# Substitutions in a minibinder against a YfbU family protein

The starting design was a 66-residue minibinder with three helices, set against a YfbU family protein. The structures and effects described here all come from a structural model, so they are plausible predictions that no measurement has checked.

Target sequence: MKLSDGEKIIVLMLTELYEKLGIDGEMDPDFLRSAIFNDKLWGIRWKYTGIPFSEADDPAVVRVVVDILDMWSFIERSYAELNEAQKAELATHVPHFGKDPKFHGFDGNNEGEYMGTALFLVNELERFEEFKGRSFNCHHPSIEMHRRMLEVFEPIRKGLGFRSLSIGELATILNAQVHPSAREA

Starting design: MSLWRLKKEVKAALKPVLPGHHLNVLLMQESKQGVKDWLDQAIRKGKDPIARQAIKDAKQKFFPGQ

Here is the predicted structure of the unmutated complex.
Amino acid sequence: MKLSDGEKIIVLMLTELYEKLGIDGEMDPDFLRSAIFNDKLWGIRWKYTGIPFSEADDPAVVRVVVDILDMWSFIERSYAELNEAQKAELATHVPHFGKDPKFHGFDGNNEGEYMGTALFLVNELERFEEFKGRSFNCHHPSIEMHRRMLEVFEPIRKGLGFRSLSIGELATILNAQVHPSAREA
Amino acid sequence: MSLWRLKKEVKAALKPVLPGHHLNVLLMQESKQGVKDWLDQAIRKGKDPIARQAIKDAKQKFFPGQ
């Protein structure tokens, strides 16, 4: 979605009228202001999916972040469902990343667009709310690590449905966090 | 009822009984038929009787007679 500068002003003025008049309607003025001020206009289409907006591609970062959060949602839930013996088994197969795997976010210094997109999805669009309240700044480069994990996860995801990841699937995904050069050493 | 209102109401009904990663899939549906299909799949695949009944109740409420 794109808005001209004039359209942004009109929307902001309408949100003030909604609040002054006490309108309790389908549109959320706080959300619309947030989408404008954070430059996340694609979020308006995501929130109001029934409106037939003109065709517009979302920024590429949105799909990448959604796929990363979807993957971590399955990893964390699947890990939480393991018993203690299974968690110990996973840790022997994944010695560095196999203990209490959690999503820690993106590099706030160099991956700010990814971090900002994740925060907007969680806090403003109420998506992936299991991550709400966390720091989304992991303070180190993370995108290539997440992409390696996604390469393993994507074929599994297609057949996953409502089942959890197995220990073997968890191990393969989590081991992709290790940079290939470090594994070969 | 608009699609986004429907998704909000279905999410609110099922949040007590379904984990977040399943609710994330619900919120990604692009049509009312997609929401209905998701509910049907969740009923077929559900293993928890309490969650399964809550999903059936939501389907009856939002898609009566279907």

The binder's first helix laid L3 and W4 against the target loop from Y48 to I51, while its K11 and K15 formed salt bridges with target E129. On the second helix, H21 rested on target S73, F74 and R77, and N24 hydrogen-bonded to target F128 and E130. Binder H22 joined W38, Q41, A42 and K45 of the third helix around the target's F162.

## K11→H/H22→R/L27→Y

Together, K11→H, H22→R and L27→Y were predicted to destabilize the complex severely. Binder K11 had bonded to target E129 and the backbone of E126, while H22 and L27 had leaned on target F162 and R127, respectively. The variant could not be placed reliably, leaving its new contacts unknown and no single substitution to blame.

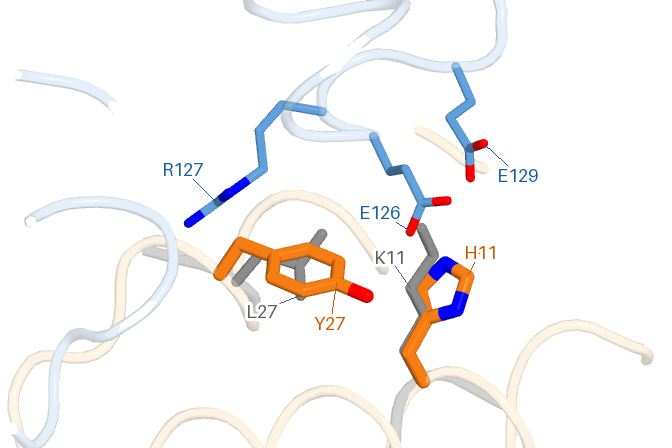
L27→Y and K11→H laid onto the earlier pose, with old side chains in gray, new ones in orange, and target E126, R127 and E129 in blue. Here and below, any dashes link polar atoms that lie close in one sampled model; only those that persist from model to model count as bonds in the text.

## L3→I/R5→N/N24→D

The design carrying L3→I, R5→N and N24→D came out far behind in the prediction, with no dependable pose. Binder L3 had covered target T49 and G50, whereas R5 had only grazed the surface. Aspartate at binder position 24 would remove a hydrogen-bond donor and put a negative charge beside target E130, a plausible cost that this combination did not isolate.

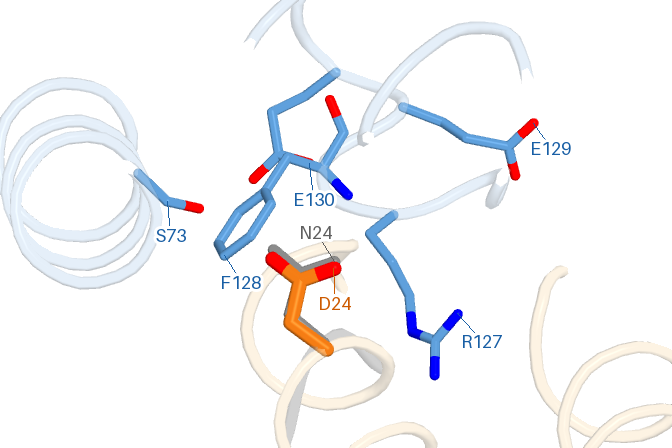
N24→D laid onto the earlier pose, near target S73, F128 and E130.

## N24→S

On its own, N24→S was computed to be strongly unfavorable. The binder's asparagine had rested against target F128 and hydrogen-bonded to both its backbone and E130. Serine gave no trustworthy pose. Although polar, it is probably too short to bridge those partners as the amide did.

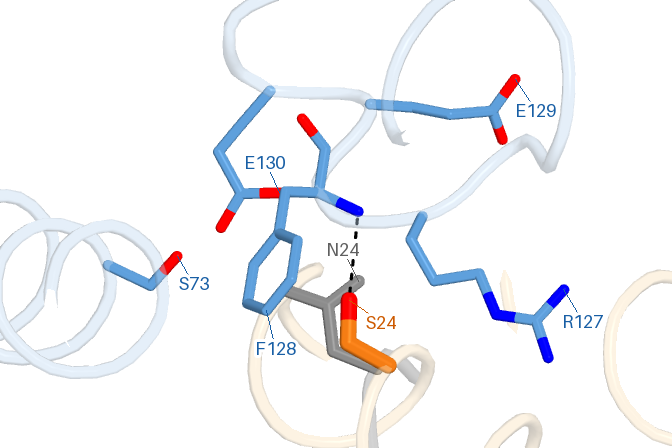
N24→S beside target S73 and the stretch from R127 to E130.

## H21→I

H21→I, in the second helix, fell behind the starting design in the prediction. Isoleucine touched the same target residues as histidine, S73, F74 and R77, but nearby binder N24 lost its hydrogen bond to target E130. The branched side chain may have shifted how this helix sat.

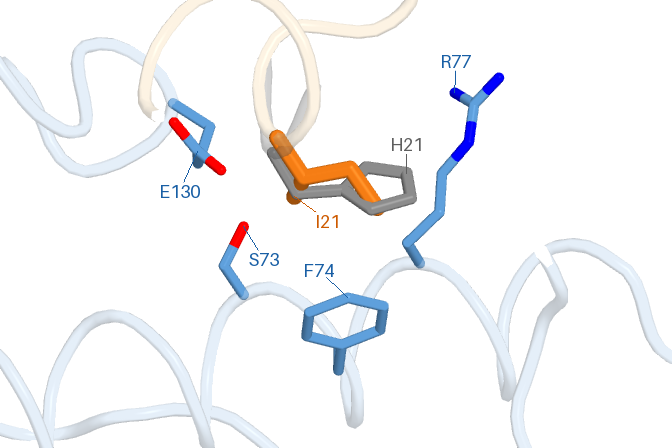
H21→I with target S73, F74, R77 and E130.

## V25→T

The substitution V25→T was predicted to stabilize the complex. Valine, in the binder's second helix, had scarcely reached target R157, whereas threonine formed a hydrogen bond with it. The two side chains have nearly the same shape, so the gain likely came from offering the arginine a hydroxyl without adding bulk. This became the working design.

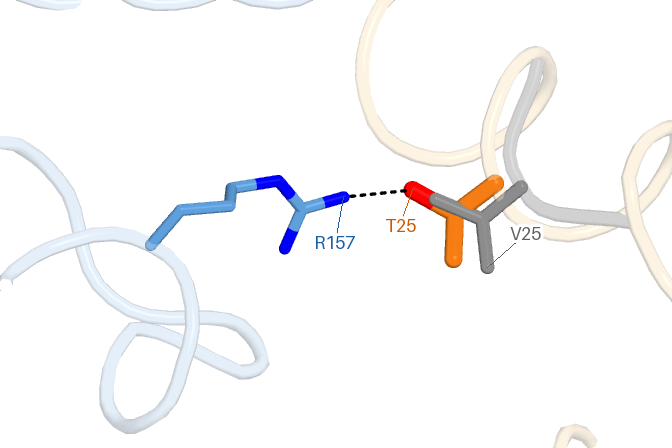
V25→T next to target R157.

## L3→M/R5→H/A42→S

Adding L3→M, R5→H and A42→S was computed to be highly unfavorable. Previously, binder L3 had lain on target T49 and G50, R5 had brushed target E26, and A42 had met target F162. No reliable arrangement emerged, so the contacts could not show which change mattered.

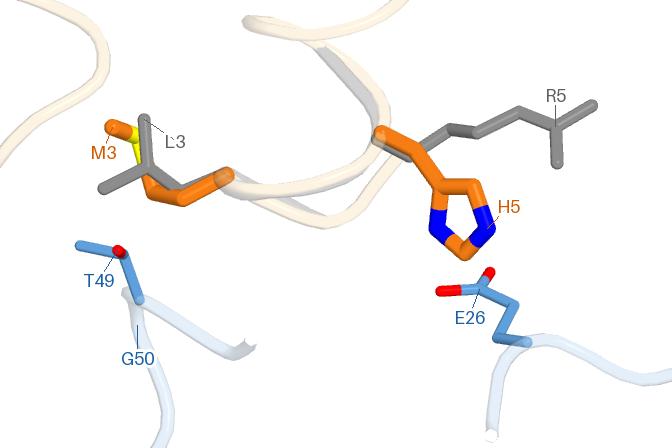
L3→M and R5→H laid onto the earlier pose, with target E26, T49 and G50.

## H22→T

With H22→T alone, the design finished far behind in the prediction. The binder's histidine ring had sat against target F162, and the threonine variant had no convincing placement. Threonine branches close to the backbone, which may have suited this helical position poorly while also giving up the ring contact.

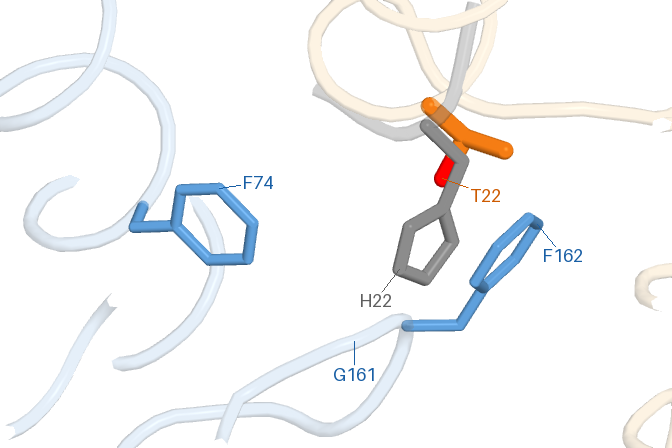
H22→T among target F74, G161 and F162.

## L3→T

L3→T left the predicted stability about the same. In the first helix, the smaller threonine kept contact with target T49 but not G50, and binder T25 lost its hydrogen bond to target R157. The contacts do not explain why these losses cost so little. The working design kept leucine.

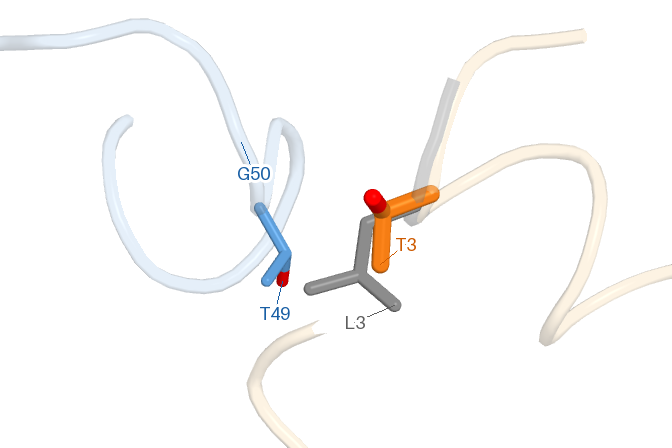
L3→T beside target T49 and G50.

## H21→P

H21→P came out ahead in the prediction and joined T25 in the working design. Proline preserved the contacts with target S73, F74 and R77. Elsewhere, binder R5 gained a salt bridge to target E26, and binder K7 lost its hydrogen bond to target T49. Proline often fits near the beginning of a helix, and it may have steadied this one in a way that isoleucine could not.

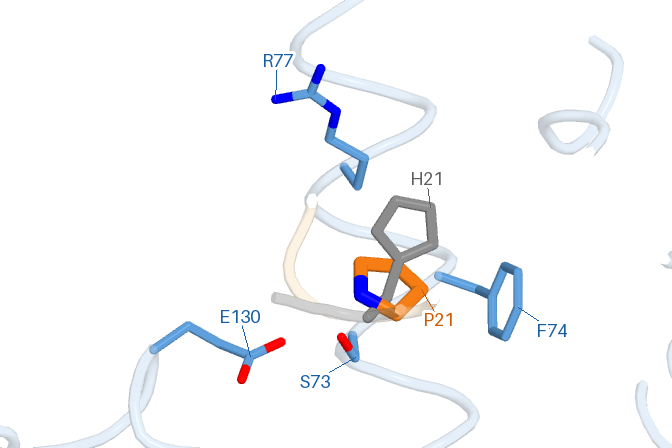
H21→P with target S73, F74, R77 and E130.

## H22→F/L27→A/A42→E

Combining H22→F, L27→A and A42→E was predicted to destabilize the complex greatly, and the resulting pose was uncertain. In the working design, binder H22 hydrogen-bonded to the backbone of target F162, which a phenylalanine side chain cannot do. Alanine would also offer target R127 less surface than leucine, and glutamate might crowd target F162. Any of these could have contributed.

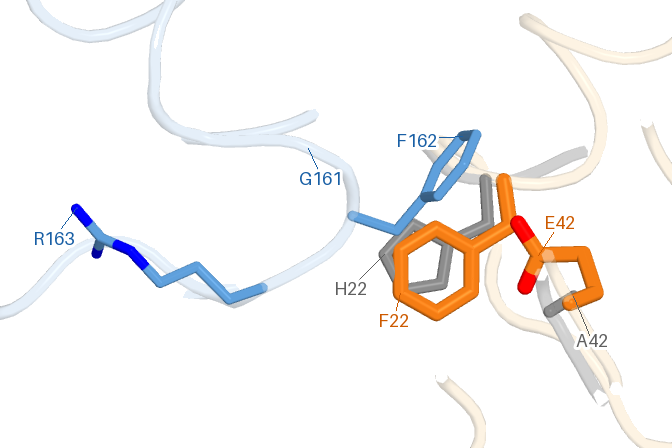
H22→F and A42→E around target G161, F162 and R163.

## A42→G

In the third helix, A42→G was computed to be favorable and was carried forward. Removing the methyl group left little contact with target F162 at this position. However, binder K7 regained its hydrogen bond to target T49, and binder M28 reached target V66. Binder R5 lost its salt bridge to target E26, and binder K11 its bond to the backbone of target E126. Glycine usually costs helix stability, so the benefit may have come from giving the binder room to settle differently.

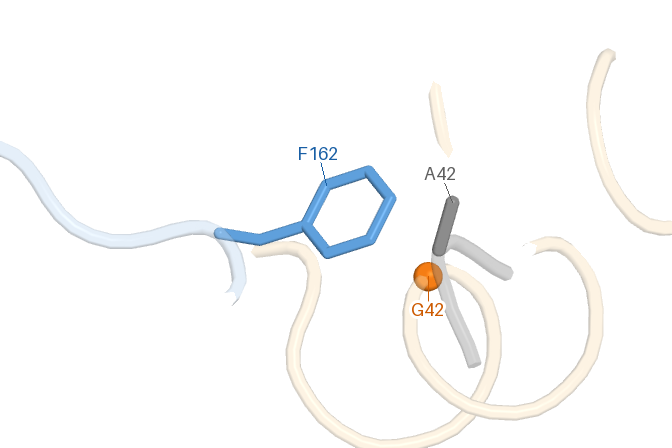
A42→G beside target F162.

## S2→P/K45→E/G46→V

As a set, S2→P, K45→E and G46→V were predicted to stabilize the complex, and all three entered the working design. Binder positions 45 and 46 had no steady target contact just beforehand. Now E45 hydrogen-bonded to the backbone of target F162, and V46, in the following loop, put a nonpolar side chain against that same residue.

Binder P2 gave up serine's hydrogen bond to target E26, but binder R5 recovered its salt bridge there. Binder K7 and H22 also settled against target T49 and F74, respectively. Fuller enclosure of target F162 is a reasonable explanation, though none of these substitutions was tested alone.

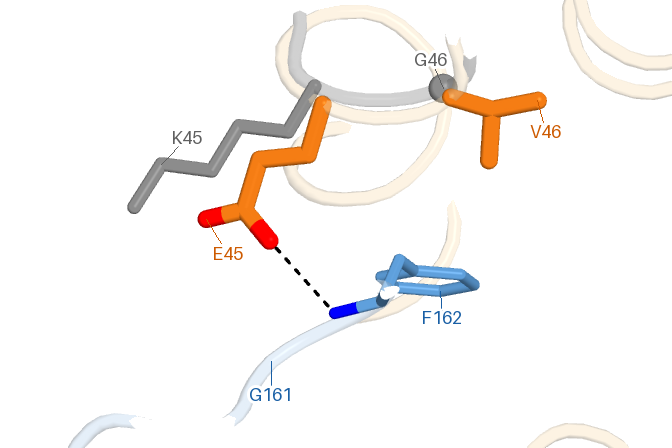
K45→E and G46→V near target G161 and F162.

## K7→H/P21→V/N24→W

K7→H, P21→V and N24→W put the design far behind in the prediction. Binder H7 touched target T49 without hydrogen-bonding to it, and V21 no longer reached target R77. Binder W24 contacted target V66, D70 and F128, trading asparagine's hydrogen bonds to target S73 and E130 for one to D70.

Although binder K11 regained its bond to target E126, binder H22 and T25 lost their hydrogen bonds, and M28 left target V66. The bulky tryptophan may have displaced the second helix, but its effect could not be separated from the others.

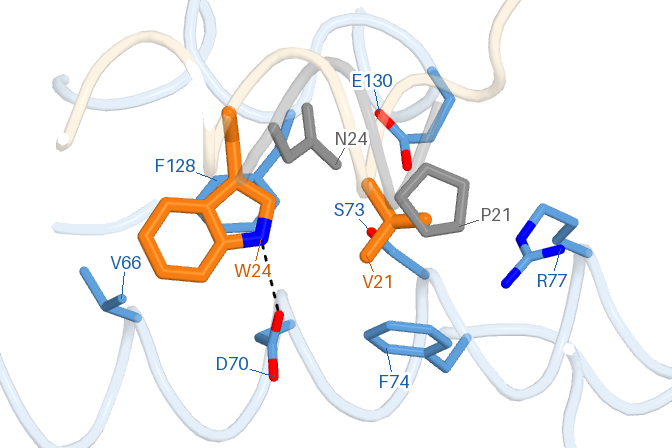
N24→W and P21→V with target V66, D70, S73, F74, R77, F128 and E130.

## K11→E

The charge reversal K11→E was computed to be roughly neutral and was not kept. It replaced a salt bridge to target E129 with two neighboring negative charges, while binder L27 gained a backbone hydrogen bond with target R127. That bond may have compensated, or the salt bridge may have been worth little, as is common on protein surfaces.

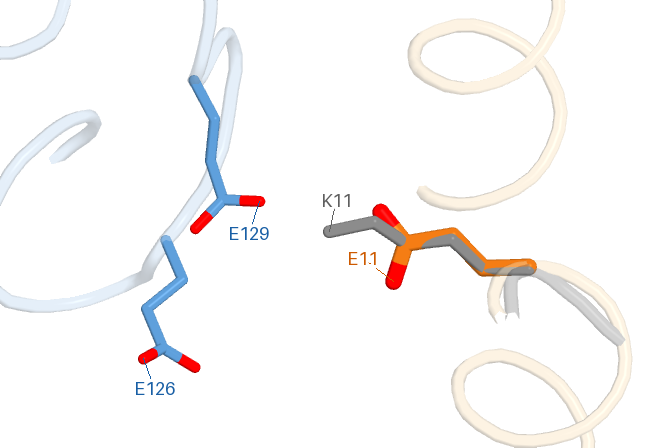
K11→E near target E126 and E129.

## W4→T/H22→W/E45→W

The prediction for W4→T, H22→W and E45→W was unfavorable. Binder W4 had spread across target E26, Y48 and I51, whereas threonine made only a hydrogen bond to target T49. Its neighbors R5 and K7 lost their holds on target E26 and T49. Binder W22 still lay against target F74 and F162, but neither new tryptophan kept the hydrogen bond to the F162 backbone. The cost may have been shared between the two patches.

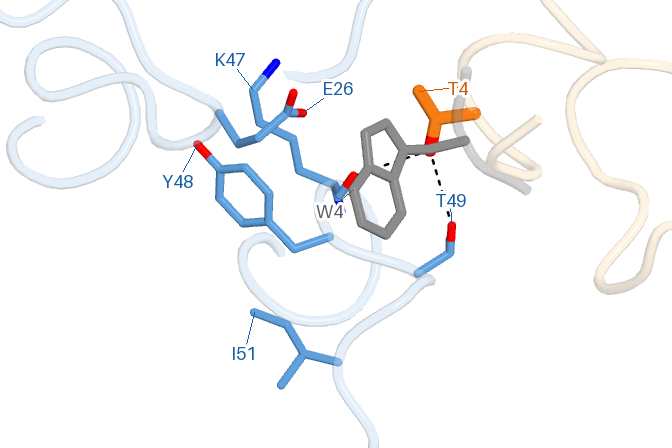
W4→T with target E26, K47, Y48, T49 and I51.

## H22→S

H22→S came out about level in the prediction, and histidine stayed. Serine still touched target F162 but lost the bond to its backbone and the contact with target F74, while binder M28 slipped off target W46. A ring therefore seemed dispensable here. The contrast with threonine could reflect serine's lack of branching, or the substitutions that the working design had acquired in between.

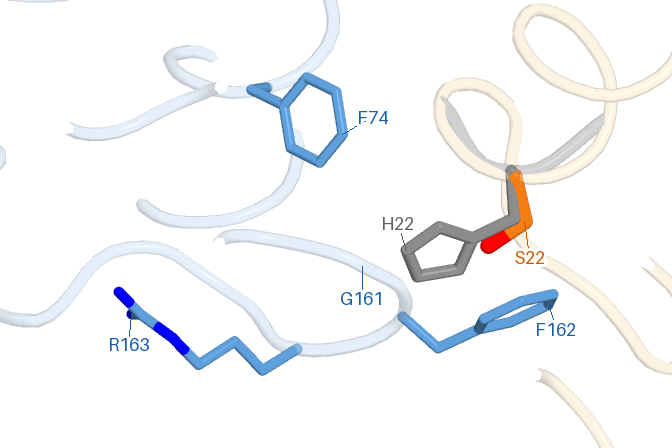
H22→S among target F74, G161, F162 and R163.

## The final design

The best design overall carried S2→P/H21→P/V25→T/A42→G/K45→E/G46→V. It came out far ahead of the start in the prediction, with a confidently modelled interface.

Final sequence: MPLWRLKKEVKAALKPVLPGPHLNTLLMQESKQGVKDWLDQGIREVKDPIARQAIKDAKQKFFPGQ

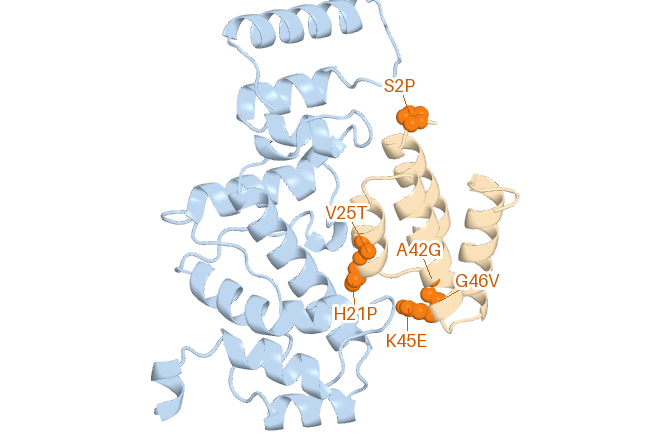
The whole final complex, with the target in pale blue, the binder in pale orange and side chains that differ from the start as orange spheres.

## What this target wants from a binder

Along the binder's second helix, the predictions favor compact side chains with well-placed polar groups. These are proline at 21 against target S73, F74 and R77, asparagine at 24 between target S73, F128 and E130, and threonine at 25 to hydrogen-bond with target R157.

Two other patches complete the modelled interface. Binder W4 provides a large ring against target E26, Y48 and I51, supported by binder R5 and K7. Target F162 is surrounded by binder H22, W38, Q41, E45 and V46, which mix nonpolar contact with bonds to its backbone, and glycine is favored over alanine at binder position 42. The evidence for W4, E45 and V46 comes only from combined substitutions.

The predictions tolerate threonine at binder position 3, glutamate at 11 and serine at 22. They argue against isoleucine at 21, threonine at 22 and especially replacing N24, since every design that lacked this asparagine fell far behind.